The target is a bacterial four helix bundle protein.

Target sequence: MKLQTDNAVLVLNYQFALHVVKLNQYLTTEKKEYVLSKQLLRSGTSIGANLNEAQAAISKKDFIAKMSIASKEAIEIGYWLNLLADSEYIDRNSVKTQAIFTE

Starting binder sequence: MSLKEILDNLIKYAKDIIVEVKGKTFKILARSVVLLNLLKGMKKYSPDGKEVIKEVKEKVKIEELKKQIEIIEN

Co-folded model of the target and the binder:
Amino acid sequence: MKLQTDNAVLVLNYQFALHVVKLNQYLTTEKKEYVLSKQLLRSGTSIGANLNEAQAAISKKDFIAKMSIASKEAIEIGYWLNLLADSEYIDRNSVKTQAIFTE
Amino acid sequence: MSLKEILDNLIKYAKDIIVEVKGKTFKILARSVVLLNLLKGMKKYSPDGKEVIKEVKEKVKIEELKKQIEIIEN
């Protein structure tokens, strides 16, 4: 069944959070790493939740508040991922930073 | 903090990271997903948002980003 939504980004927000959840499951089950992966999970699910709330914002001020939180969490989750790679819970060669700009 | 400042900080400091381990792929595309949500809201809430979006579209492959995010379900 295909969900009918007024805002397709809500689906994308949820799918993003699922990738974070699945990575957390990998870290806890395969690597027995529970502490840093909990921080990763918290940051990633916070992004999804705040983005969803931003799309339901009732004012510009409300939208800015939610997007500010989501943006800061997006910066934070990169820190946790780099820390997991540098502490060798994730093989550094398995981690790739992807460009979003042309050229 | 303004919408432009949120955008600038996001582009400068956030990252899109893919983790590939033993046939599993985890697409932690935090910068892209926040960016798409931000641009959608800037159309709605910002008088100068149209100009900012135009500037971003010149630098970012928006349609490619959407495609990458849509395949996250794998």
């Amino acid at each position: 069944m295909k969900l009918q939504t007024d805002n397709a980004v809500l689906v994308l927000n949820y799918q993003f959070a699922l990738h974070v959840v699945k990575l957390n499951q990998y870290l806890t089950t395969e690597k027995k790493e529970y502490v840093l992966s909990k921080q990763l999970l918290r940051s990633g699910t916070s992004i999804g939740a705040n983005l969803n709330e931003a799309q339901a914002a009732i004012s510009k001020k409300d939208f800015i508040a939610k997007m500010s939180i989501a943006s800061k969490e997006a910066i934070e989750i990169g820190y946790w991922l780099n820390l997991l790679a540098d502490s060798e819970y994730i093989d550094r060669n398995s981690v790739k930073t992807q460009a979003i700009f042309t050229e | 903090m303004s919408l432009k400042e949120i955008l600038d900080n996001l582009i400068k400091y956030a990252k899109d990271i893919i983790v590939e381990v033993k046939g599993k792929t985890f697409k932690i595309l935090a910068r892209s997903v926040v960016l798409l949500n931000l641009l959608k809201g800037m159309k709605k809430y910002s008088p100068d948002g149209k100009e900012v979006i135009k500037e971003v579209k010149e630098k970012v492959k928006i349609e490619e980003l959407k495609k990458q995010i849509e395949i996250i379900e794998n």

All structures here are computed, so every effect on binding is a prediction rather than a measurement.

Step 1 is D16R+K61R. Introduced into the binder, the pair gives a sharply reduced predicted affinity, with no reliable pose. In the template (the best design so far), D16 pairs backbone to backbone with target Q98, and K61 rests on target T102. The added positive charge or bulk may disturb these contacts, but neither mutation can be singled out.

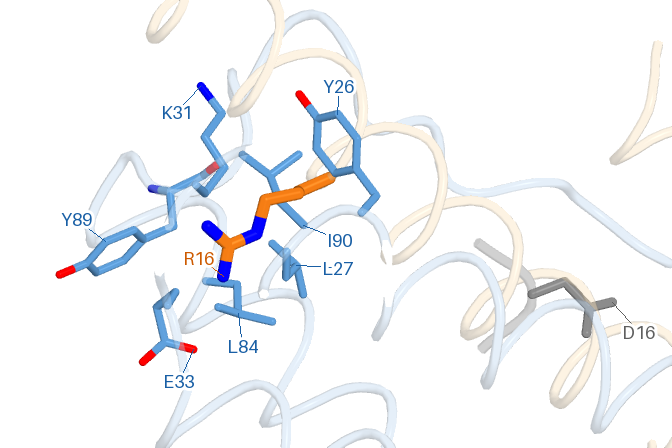
D16R laid onto the template's pose near target Y26, L27 and Y89, with the old side chain gray, the new one orange and target residues blue. Throughout, dashed lines are the polar contacts of just the one model drawn; the description keeps to bonds found in a majority of the models.

In the I69R variant of step 2, the modelled interaction with the target is about the same, and the template stays. I69, in the binder's fourth helix, packs against target L12, whereas arginine finds no lasting partner. That hydrophobic contact seems dispensable.

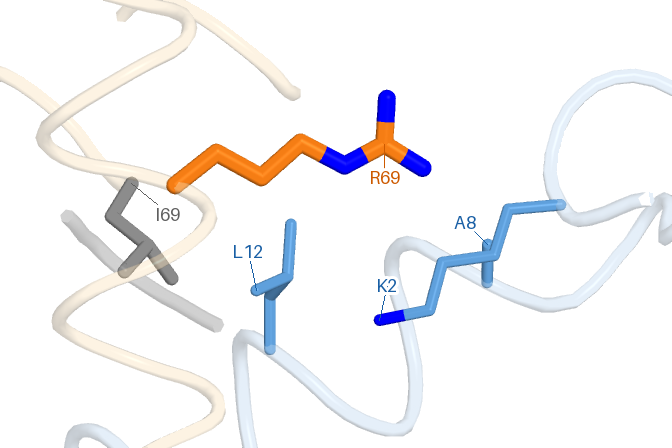
I69R beside target K2, A8 and L12.

Step 3 looks at A14G+I71E. Predicted call: stronger binding, so this becomes the template. Loop residue A14 lies against target A74 and I75, while glycine only grazes I75. I71 has no steady partner, but E71 hydrogen-bonds through its backbone to target H19. Glycine may ease the turn into the first strand, and glutamate may suit an exposed site, though the credit cannot be divided.

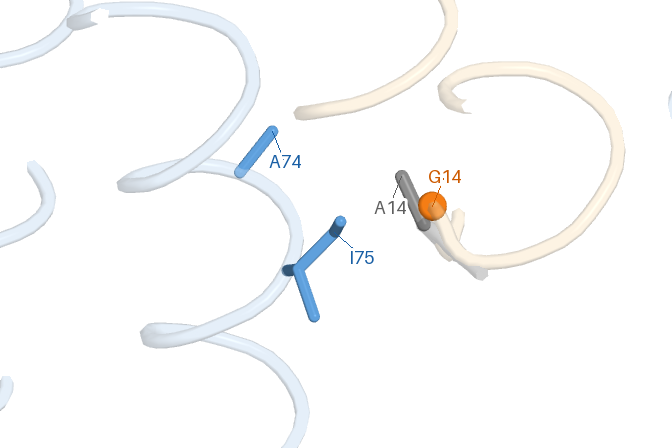
A14G beside target A74 and I75.

Introduced in step 4, N74K gives a lower predicted affinity and is dropped. The binder's last residue has no stable contact as asparagine and only brushes target H19 as lysine. Small gains and losses elsewhere do not clearly explain the result.

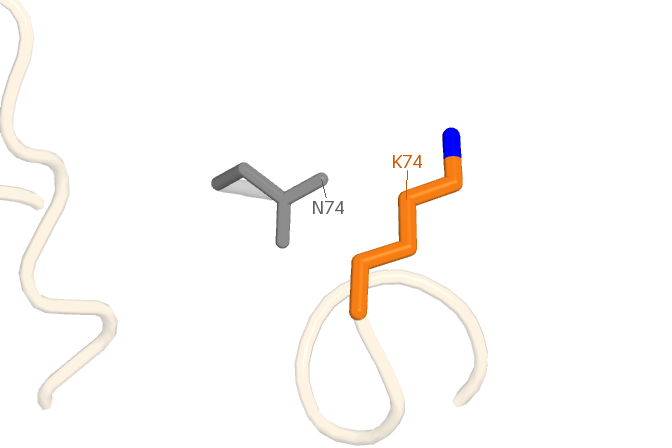
N74K with the old binder laid onto the new pose, and no target residue near enough to draw.

In the V19Y variant of step 5, the computed interaction is weakened, so valine stays. V19, on the binder's first strand, touches target L23. Tyrosine also reaches target Y26, I90, S94 and V95. More contact is not necessarily a better fit: the ring may crowd the place where the binder and target strands pair.

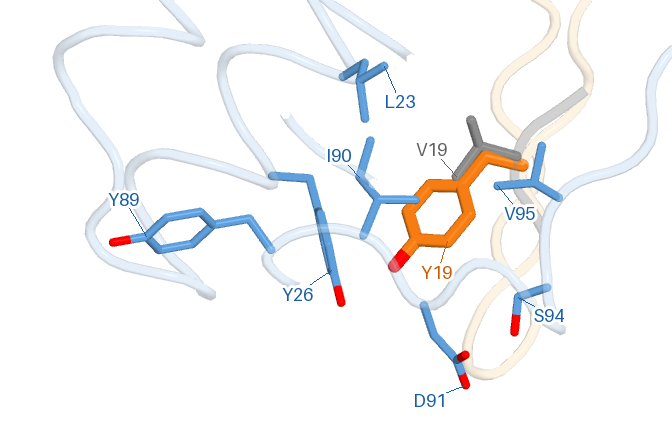
V19Y among target L23, Y26, I90, S94 and V95.

Step 6 tries V21I. The prediction is essentially unchanged binding, and the template is kept. Both residues pack on target Y26 from the first strand, and both are β-branched and suit a strand. The extra carbon finds no new partner.

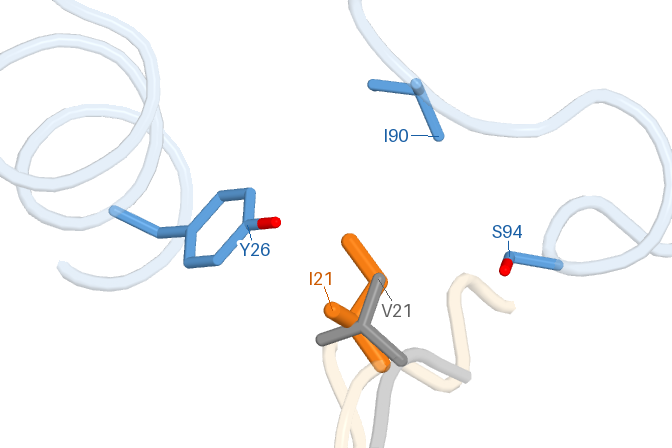
V21I near target Y26, I90 and S94.

With L3W in step 7, the binder's predicted affinity falls, and leucine is retained. From the first helix, L3 packs against target K60, F63 and I64, whereas tryptophan just skims I64. Binder I6 also loses target I64. The rigid indole is probably too large to settle where leucine does.

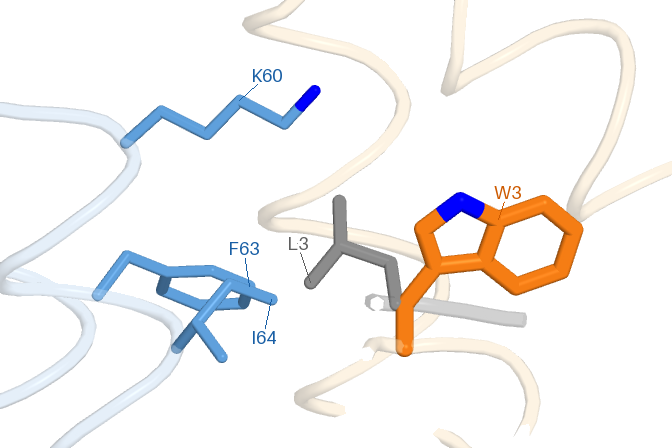
L3W beside target K60, F63 and I64.

In the R31M variant of step 8, the modelled interaction is strengthened, and the mutation joins the template. R31, in the second helix, leans on target I100. Methionine instead packs on target A74 and I75, a nonpolar patch that plausibly prefers a flexible, uncharged chain. Target I100 now gains a backbone hydrogen bond with binder G14 and packing from binder D16.

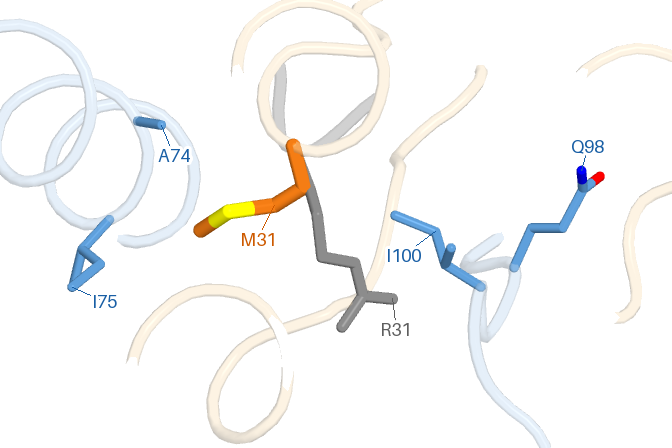
R31M among target A74, I75, Q98 and I100.

Step 9 examines F26L+K27F. Predicted call: much weaker binding, with no dependable pose, so the template stands. On the second strand, F26 covers target K22, L23 and Y26, while K27 packs on target H19 and hydrogen-bonds to it through the backbone. Shrinking the first side chain or making the second aromatic could each unsettle this strand.

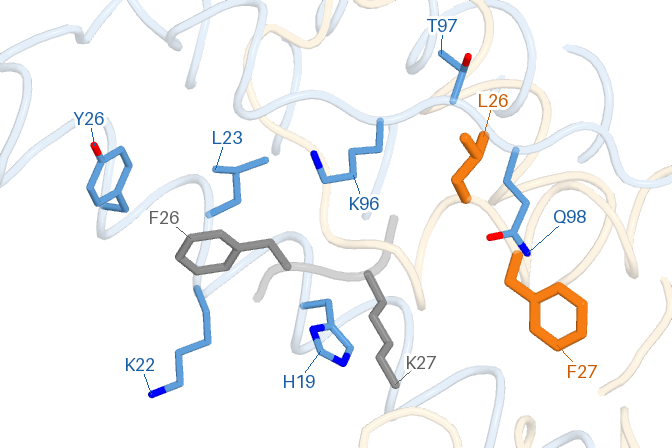
F26L+K27F laid onto the template's pose near target H19, K22, L23 and Y26.

Introduced in step 10, N37A lowers the expected affinity and is not kept. N37, in the second helix, hydrogen-bonds to target N13 and Q55 and packs on target V9, L51 and M67. Alanine keeps only the L51 and M67 packing. The amide probably matters because it satisfies polar groups beside a hydrophobic surface.

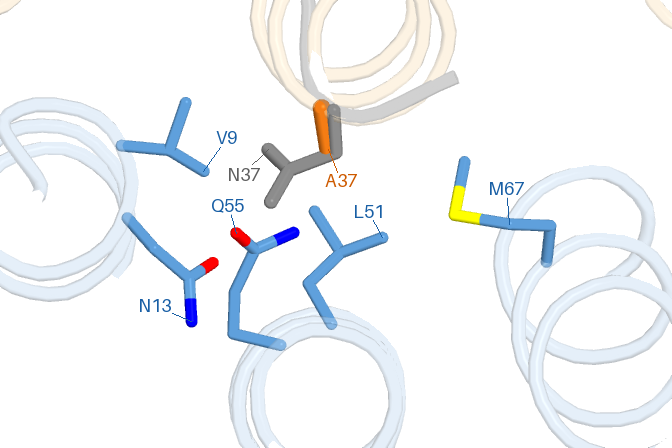
N37A among target V9, N13, L51, Q55 and M67.

In the I28M variant of step 11, the computed interaction is roughly preserved, and isoleucine stays. I28 reaches from the second strand into a pocket of target F16, H19, V20, L23, I77 and L81. Methionine loses F16 and I77 but holds the rest, suggesting some latitude for aliphatic chains of similar size.

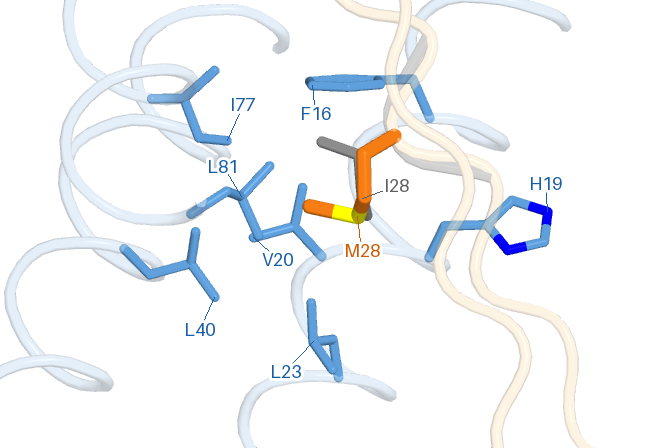
I28M in the pocket of target F16, H19, V20, L23, I77 and L81.

Step 12 tests A30E. The prediction is far weaker binding, without a trustworthy pose, and the mutation is discarded. A30, in the second helix, sits against target F16 and A74. Burying a larger, charged side chain on this nonpolar surface is likely to be costly.

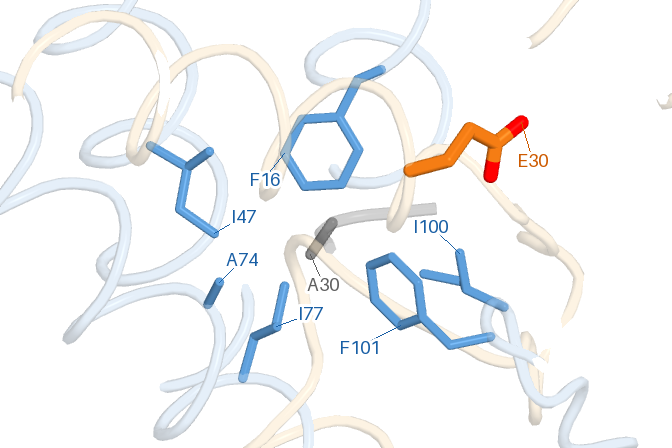
A30E laid onto the template's pose near target F16, I47, A74 and I77.

Introduced together in step 13, I28F+V34L give a greatly reduced predicted affinity, leaving the template unchanged. F28 keeps the isoleucine's pocket contacts except target I77. In the second helix, V34 packs on target L51, A70 and S71, and leucine trades L51 for M67. Binder F26 also loses target Y26, and binder V33 loses target F16. Either larger residue may be pushing its neighbors off the surface.

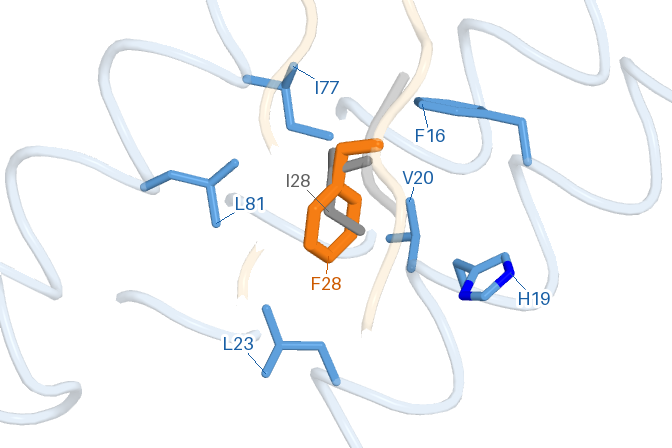
I28F among target F16, H19, V20, L23, I77 and L81.

In the S32T+V33L variant of step 14, the modelled interaction is weaker, and neither mutation is kept. Binder position 32 only grazes target I100 in either form, and L33 meets the same target L12, N13, F16 and L51 as valine. However, binder V34 loses target L51, and binder K61 loses its backbone bond with target I100. Added bulk in the second helix may shift the fit.

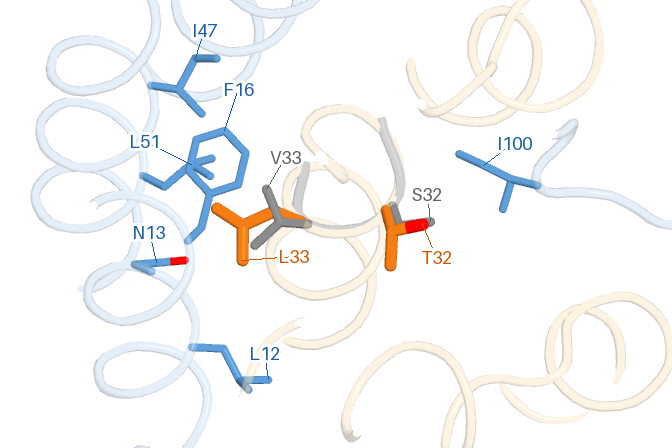
S32T+V33L near target L12, N13, F16, L51 and I100.

Step 15 turns to I62N. Predicted call: little effect on binding, so the template carries on. Loop residue I62 packs on target Q98 and I100, while asparagine hardly reaches I100. Binder M31 picks up contact with that isoleucine, which may compensate.

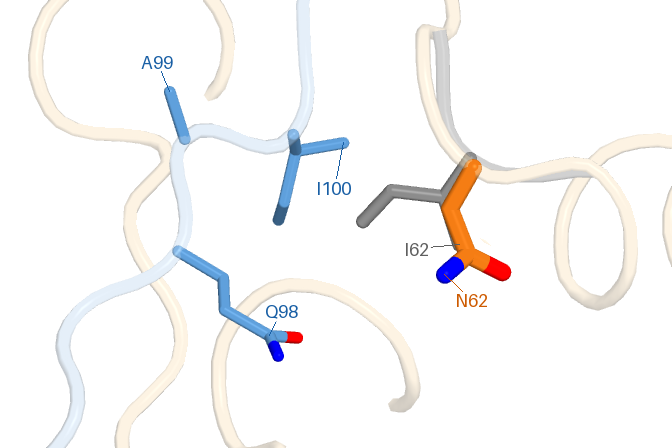
I62N beside target Q98, A99 and I100.

With I17N in step 16, predicted affinity drops steeply and no convincing pose remains, so isoleucine stays. I17 packs on target L81 and lies between binder D16 and I18, which pair with the target strand at Q98 and K96. Asparagine is polar and less suited to a strand, so it may undermine both the packing and the pairing.

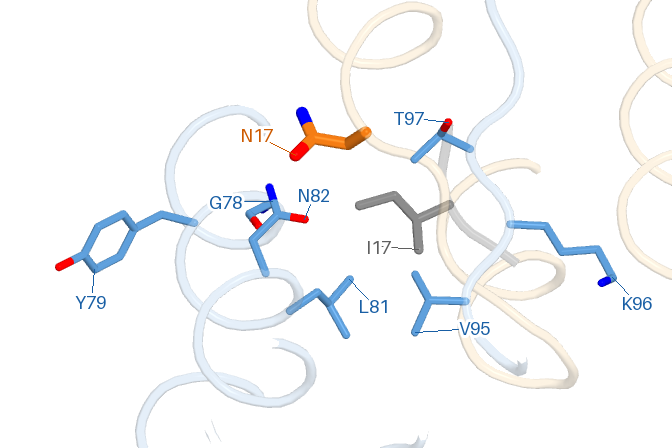
I17N laid onto the template's pose near target G78, L81, V95 and T97.

In the Y45M variant of step 17, the computed interaction is greatly weakened, and the mutation is set aside. Y45, in the second helix, packs on target S59, K60 and F63. Methionine keeps F63 and touches target A57, but loses the others. Binder K61 also loses much of its hold on the target's tail. A broad, rigid ring probably secures this edge better than a flexible chain.

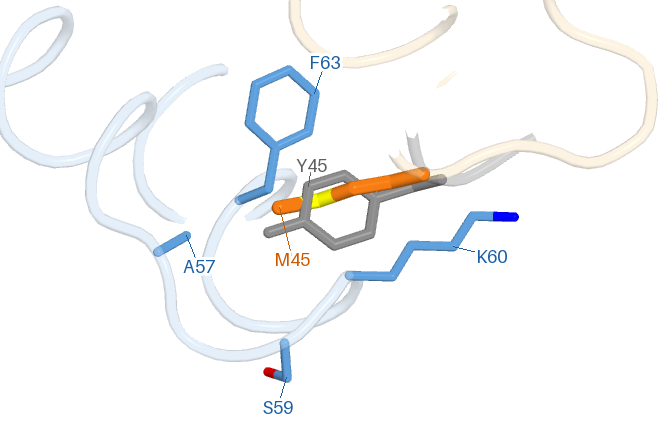
Y45M beside target A57, S59, K60 and F63.

Step 18 combines A30E+L38I. The prediction is reduced binding, so the template is retained. E30 keeps alanine's contacts with target F16 and A74 and adds target I77, while binder I28 loses both F16 and I77, as if displaced. Position 38 of the second helix packs on target M67 either way. The contacts do not explain why this pair fares less badly than A30E alone.

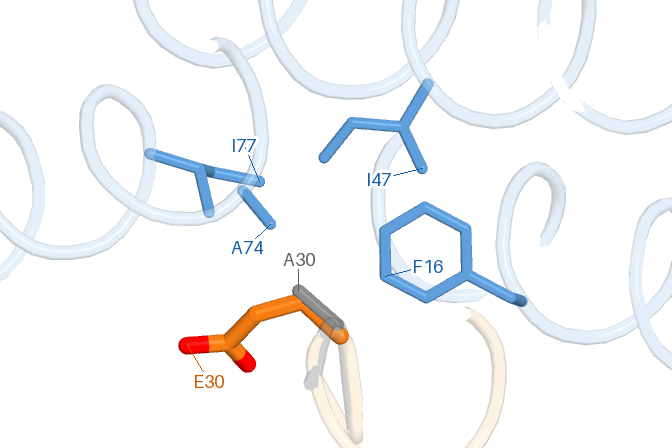
A30E among target F16, I47, A74 and I77.

Introduced in step 19, V21P gives a far lower predicted affinity and no credible pose, so valine remains. V21 packs on target Y26 and follows binder E20, which pairs with target S94. Isoleucine is tolerated here, so the likely cause is proline's constrained backbone and missing amide hydrogen, which can distort a strand.

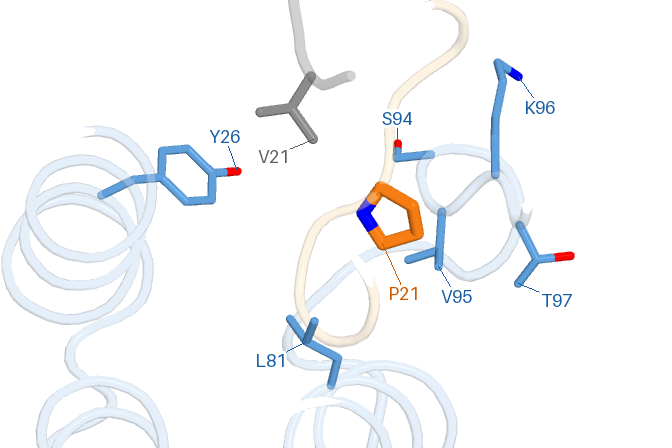
V21P laid onto the template's pose near target Y26, S94 and V95.

The best design overall is the template from step 8, carrying A14G+R31M+I71E. It is predicted to bind far better than the starting binder, with a confidently modelled interface.

Final binder sequence: MSLKEILDNLIKYGKDIIVEVKGKTFKILAMSVVLLNLLKGMKKYSPDGKEVIKEVKEKVKIEELKKQIEEIEN

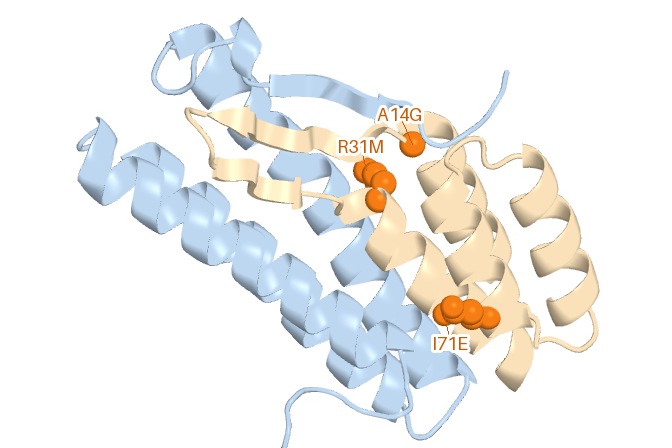
The final complex, with the target pale blue, the binder pale orange and side chains that differ from the start as orange spheres.

The predictions favor a binder that pairs its backbone with the target's C-terminal stretch and lays well-sized hydrophobic side chains on the target's helices. Binder positions 16, 18 and 20 pair with target Q98, K96 and S94, while positions 14, 59 and 61 bond to target I100 and T102. Along the first strand, the models prefer a hydrophobic residue at 17 against target L81, valine at 19, and valine or isoleucine at 21.

Elsewhere in the binder, they favor isoleucine or methionine at 28 in the pocket by target L23 and L81, alanine at 30 against target F16, and methionine at 31 on target A74 and I75. Asparagine at 37 serves target N13 and Q55, and L3 and Y45 cover target K60 and F63. Binder F26, K27, V33 and V34 are best retained, although each is changed only as part of a pair. Positions 62 and 69 tolerate polar residues.

The predictions argue against charge at binder position 30, a polar residue at 17, proline at 21, large rings at 3 or 19, and giving up the amide at 37 or the ring at 45.